Side-chain substitutions in an antibody Fv modelled against an Alteromonas plasmid stabilization protein

The target was a plasmid stabilization protein from Alteromonas, with the sequence: MSNLTSYLLSKDAENDIREVVRYTLKNWGEKQVKLYRSALRNQFDKIGTNEVVCKYYSKTLPSVKFTIVKEHFIFYISPPNEKPIIIAVLHKSRDMVRHLSSRSKGTLY

The starting heavy (HC) and light (LC) chains, each numbered sequentially, were: VH: EVQLVESGGGLVQPGGSLRLSCAASGFILELYAIHWVRQSPGKGLEWVARIGTVFDVIRYADSVKGRFTISADTSKNTAYLQMNSLRAEDTAIYYCSREGGSYTEGLAYWGQGTLVTVSS VL: DIQMTQSPILLSASVGDRVTITCRASQDISNLLAWYQQRTNGSPRLLIYSASTLQSGVPSRFSGSRSGTDFTLTISSLQPEDIADYYCQQDFTYLGTFGAGTKVEIK

All structures and mutational effects were computed, and none was measured by experiment.

The LC Thr93→Asn variant was predicted to bind less tightly than the starting design, which remained the baseline. Thr93 had packed against target Tyr109 and hydrogen-bonded through its backbone to Lys11. The variant could not be placed reliably, but asparagine lacks threonine's methyl group and may have suited this packing less well.

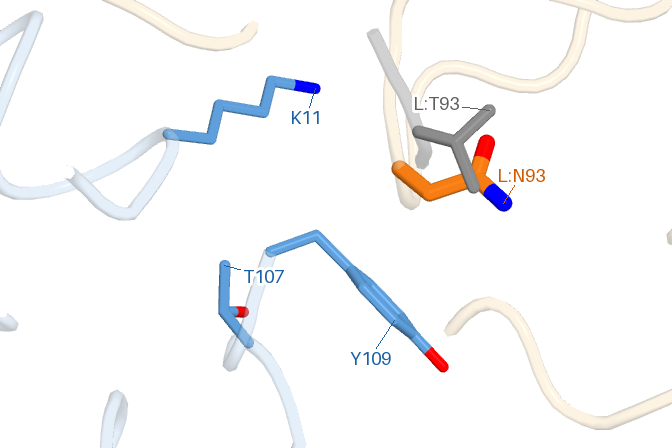
LC Thr93→Asn near target Lys11 and Tyr109, with the old side chain in gray, the new one in orange and target residues in blue. Each close-up shows one of several predicted models, with close polar atoms joined by dashes; the text counts only contacts that most of the models share.

HC Ser102→Leu was expected to weaken the complex greatly. The serine had only grazed target Asn15 and Arg18, and no dependable arrangement emerged with leucine. A larger, nonpolar group may have been difficult to accommodate beside these polar residues.

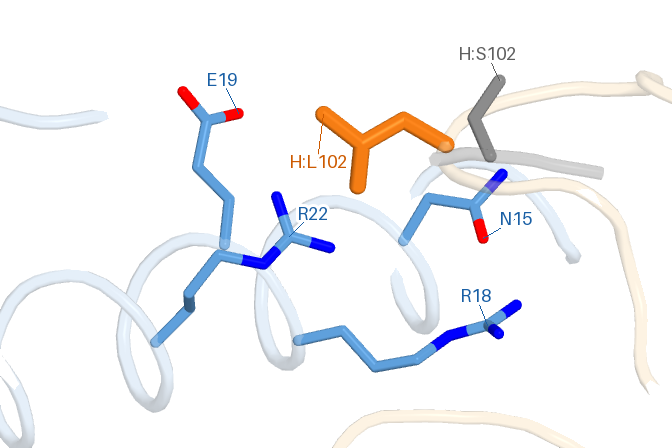
HC Ser102→Leu beside target Asn15, Arg18, Glu19 and Arg22.

With HC Phe55→Met, predicted affinity improved, and the variant became the baseline. Methionine occupied the same largely hydrophobic site as phenylalanine, against target Leu9, Ile17, Arg41 and Phe44. HC Asp56 gained a salt bridge to Arg41, while HC Val54 shifted its packing from Arg37 to Arg18. The flexible side chain plausibly let this part of CDR-H2 settle more favorably.

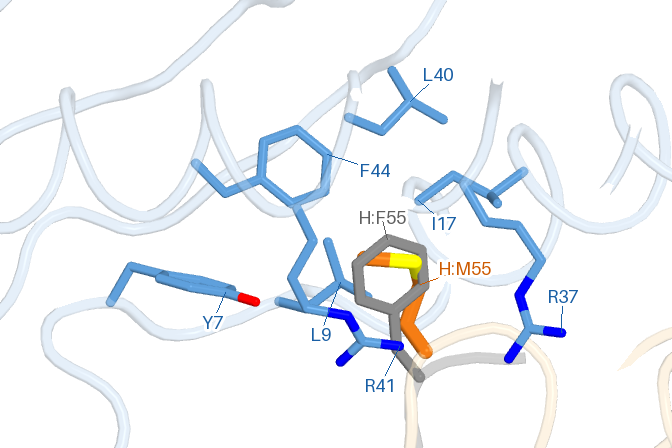
HC Phe55→Met among target Leu9, Ile17, Arg41 and Phe44.

The modelled complex suggested that LC Leu32→Phe loosened binding. Leucine had made no persistent contact, whereas the ring reached target Gly106. However, LC Tyr94 lost its hydrogen bond to the backbone of target Leu9, which may have outweighed the added packing.

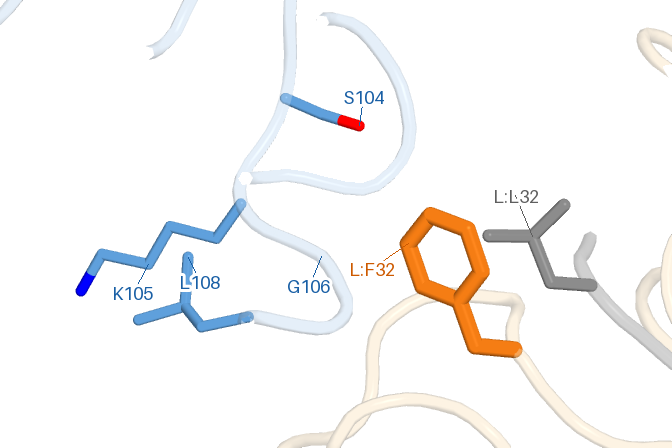
LC Leu32→Phe near target Lys105, Gly106 and Leu108.

Between the baseline and the LC Tyr94→Gln variant, the baseline was by far the better predicted binder. The tyrosine had combined a hydrogen bond to the target Leu9 backbone with packing against Lys11 and Tyr109. The variant's position was uncertain, and glutamine, although able to hydrogen-bond, probably could not replace the ring's reach and surface.

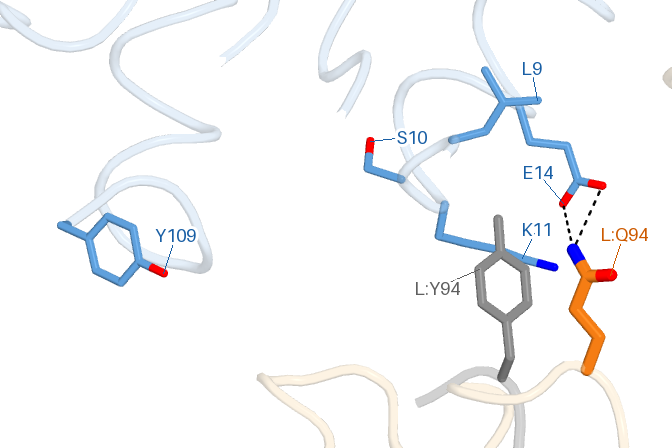
LC Tyr94→Gln beside target Leu9, Lys11 and Tyr109.

The variant combining HC Leu31→Phe and HC Tyr103→Trp was predicted to bind much less tightly than the baseline. Leu31 had rested against target Val21 and Arg22, and Tyr103 against Lys11, Asp12 and Asn15, with a hydrogen bond to Asp12. Both replacements added bulk, but without a credible model of the complex neither could be singled out.

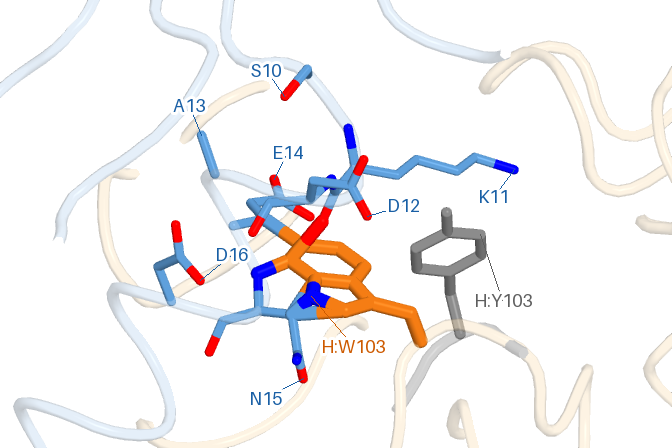
HC Tyr103→Trp near target Lys11, Asp12 and Asn15.

HC Tyr32→Ser together with HC Asp56→Ile was expected to destabilize the complex severely. Tyr32 had only brushed target Arg18, whereas Asp56 had formed the salt bridge to Arg41, which isoleucine cannot make. Losing that pairing was a plausible cause, although the variant gave no reliable structure and the mutations were not separated.

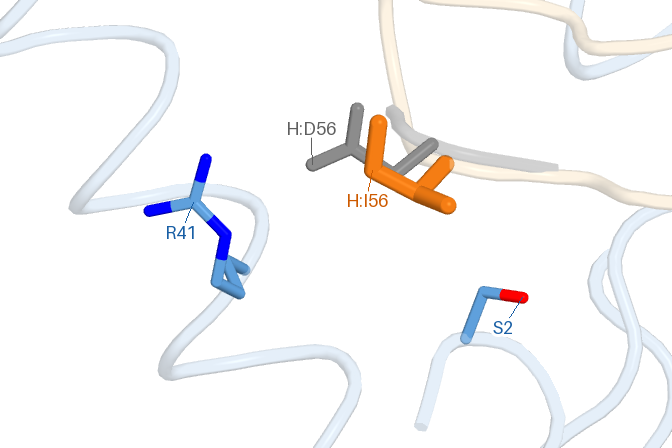
HC Asp56→Ile near target Ser2 and Arg41.

After HC Ala33→Val, computed affinity rose, and the mutation joined Met55 in the baseline. A marginal contact with target Arg18 gave way to an equally marginal one with Glu14, and HC Tyr103 no longer packed against Asn15. These contacts did not account for the gain.

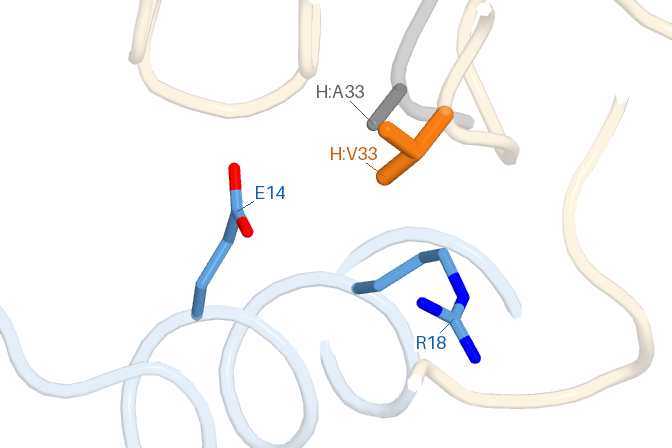
HC Ala33→Val near target Glu14 and Arg18.

Modelling indicated that LC Thr93→Asn, repeated on this baseline, again loosened binding. Threonine's backbone bond to target Lys11 and its packing on Tyr109 were replaced by glancing contacts with Lys11 and Leu108. HC Ser102 gained hydrogen bonds to Glu19 and Arg22, but HC Tyr103 lost its hold on Lys11 and Asp12. The disturbance thus appeared to extend to CDR-H3.

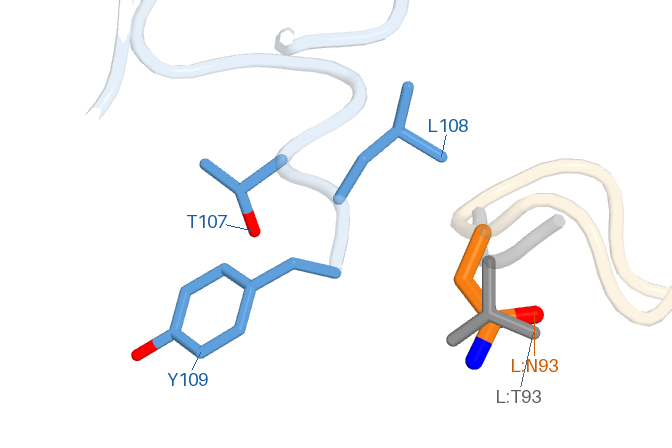
LC Thr93→Asn near target Thr107, Leu108 and Tyr109.

Of the baseline and the HC Tyr32→Val variant, the baseline was the better predicted binder. Tyrosine had lightly touched target Arg18 and Arg22, and valine reached only Arg18. HC Glu30 also lost its salt bridge to Arg37, while HC Tyr103 regained Asn15. The ring may have helped to support CDR-H1 despite its sparse contacts.

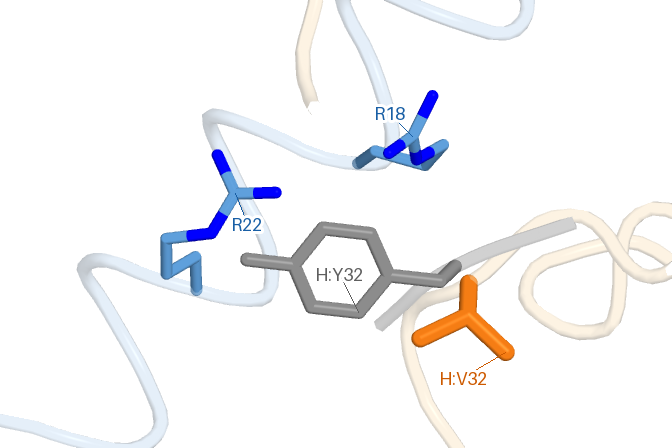
HC Tyr32→Val beside target Arg18 and Arg22.

The variant carrying HC Ser102→Glu and LC Tyr94→Leu was predicted to bind far more weakly than the baseline. Ser102 had lain at the edge of target Asn15 and Arg18. Tyr94 had packed against Lys11, Leu108 and Tyr109 and hydrogen-bonded to the backbones of Leu9 and Tyr109. No trustworthy complex was obtained, and since both positions had already responded poorly to substitution, either mutation could have been responsible.

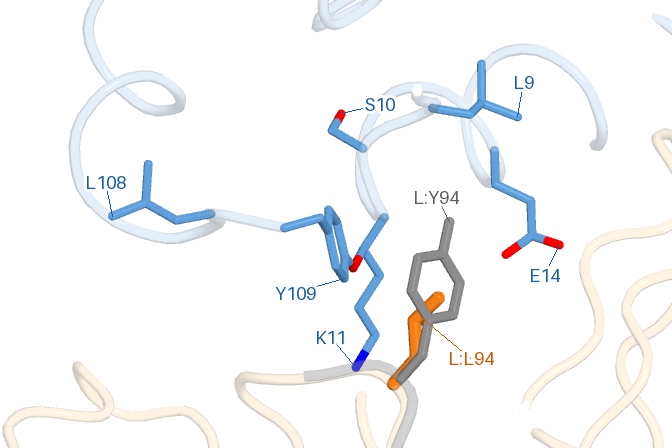
LC Tyr94→Leu among target Leu9, Lys11, Leu108 and Tyr109.

HC Glu105→Tyr with LC Asp91→Asn was expected to strengthen the complex, and both were carried into the baseline. Glu105 had made no lasting contact, but tyrosine packed against target Lys11 and hydrogen-bonded to Asp12 and to the backbones of both residues. Asn91 retained the aspartate's backbone bond to Lys11.

Nearby, HC Tyr103 exchanged its Lys11 packing and Asp12 bond for packing on Asn15 and a bond to Asp16. LC Tyr94 gained a bond to the Ser10 backbone and lost Leu108. The new ring may have helped, as may the removal of two negative charges near this acidic stretch, but neither mutation was examined alone.

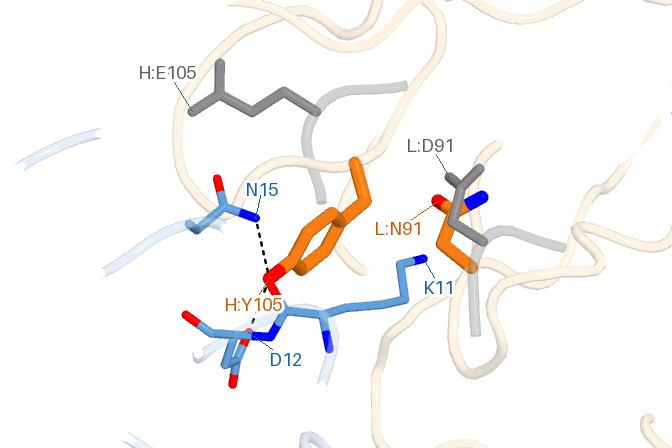
HC Glu105→Tyr and LC Asp91→Asn near target Lys11, Asp12 and Asn15.

With LC Gly96→Ser, predicted affinity was essentially maintained, and the baseline was kept. Neither residue engaged the target consistently. LC Thr93 lost its backbone bond to target Lys11, suggesting that this bond alone was not decisive.

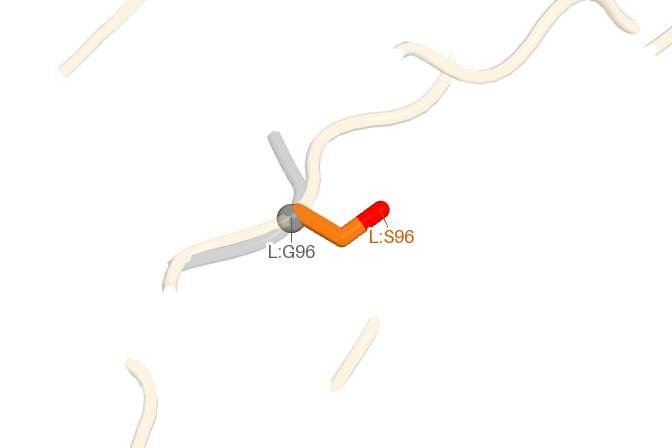
LC Gly96→Ser, with no target residue close enough to be drawn.

The model suggested that HC Arg50→Asn loosened binding substantially. Arginine had formed a salt bridge with target Glu14, despite the nearby positive charge of Arg18, whereas the shorter, neutral asparagine made no stable contact. HC Arg59 paired with Glu14 instead, but HC Val54 lost Ile17, and LC Thr93 and Tyr94 lost their bonds to Lys11 and Leu9, respectively. Arg50 therefore seemed to help position both chains.

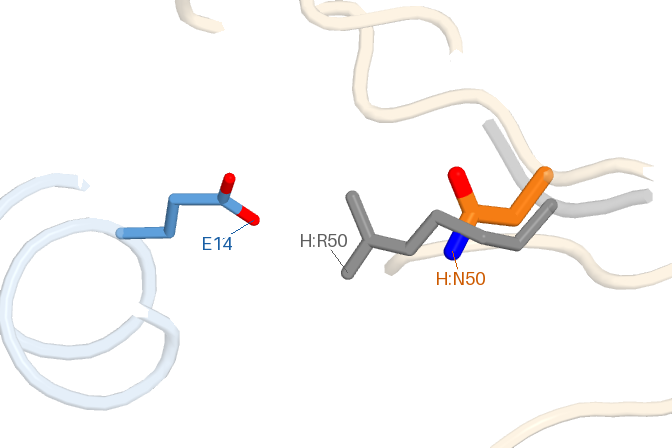
HC Arg50→Asn beside target Glu14.

Of the baseline and the HC Glu30→Gln variant, neither was clearly the better predicted binder, so glutamate stayed. It had bridged to target Arg37 while lying close to the target's own Glu30. Glutamine only skimmed Leu25, Val33 and Arg37, and HC Leu31 gained packing on Val21. The lost attraction may have been offset by this packing and by relief of repulsion.

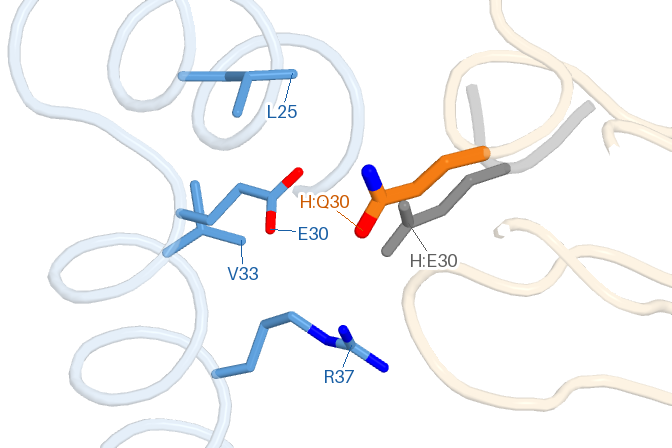
HC Glu30→Gln near target Leu25, Glu30, Val33 and Arg37.

The HC Ile28→Leu variant was predicted to bind about as tightly as the baseline and was not adopted. Isoleucine had made no regular contact, and leucine just reached target Leu25. The salt bridge from HC Glu30 to Arg37 was lost, again at no evident net cost.

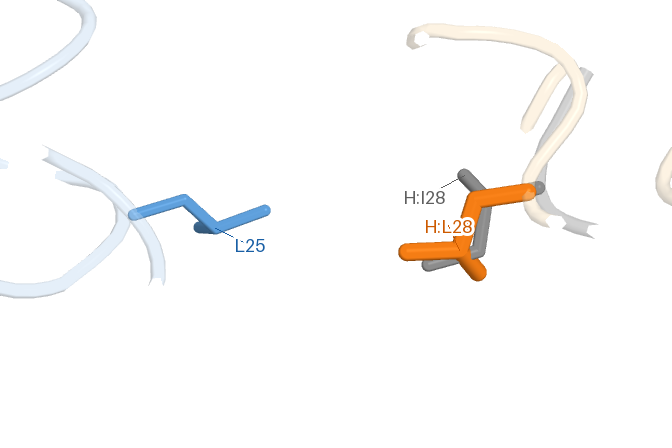
HC Ile28→Leu near target Leu25.

The best design overall carried HC Ala33→Val, HC Phe55→Met, HC Glu105→Tyr and LC Asp91→Asn. It was predicted to bind far better than the starting design, although its modelled interface was only moderately confident.

Its sequence was: VH: EVQLVESGGGLVQPGGSLRLSCAASGFILELYVIHWVRQSPGKGLEWVARIGTVMDVIRYADSVKGRFTISADTSKNTAYLQMNSLRAEDTAIYYCSREGGSYTYGLAYWGQGTLVTVSS VL: DIQMTQSPILLSASVGDRVTITCRASQDISNLLAWYQQRTNGSPRLLIYSASTLQSGVPSRFSGSRSGTDFTLTISSLQPEDIADYYCQQNFTYLGTFGAGTKVEIK

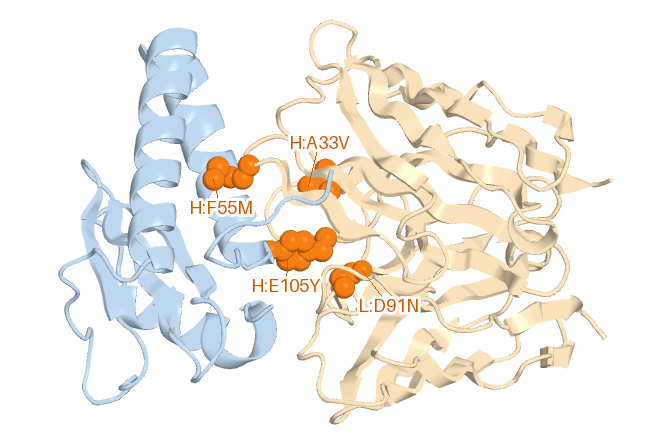
The final complex, with the target in pale blue, the binder in pale orange and side chains differing from the start as orange spheres.

Taken together, the predictions favored a flexible hydrophobic side chain at HC 55, with methionine preferred to phenylalanine against target Leu9, Ile17, Arg41 and Phe44. They favored arginine at HC 50 opposite Glu14 and, less certainly, aspartate at HC 56 opposite Arg41. Tyrosines at LC 94, HC 103 and HC 105 supplied both packing and hydrogen bonds along the target from Leu9 to Asp16, although Tyr105 was assessed only together with LC Asn91. Threonine was preferred at LC 93, tyrosine at HC 32, valine at HC 33 and the small serine at HC 102.

The predictions argued against removing the LC Tyr94 ring or the HC Arg50 charge, enlarging HC Ser102, or placing phenylalanine at LC 32. The conservative changes at HC 28, HC 30 and LC 96 made little difference, and an added contact was of no predicted benefit when it came at the expense of the interactions around target Leu9 and Lys11.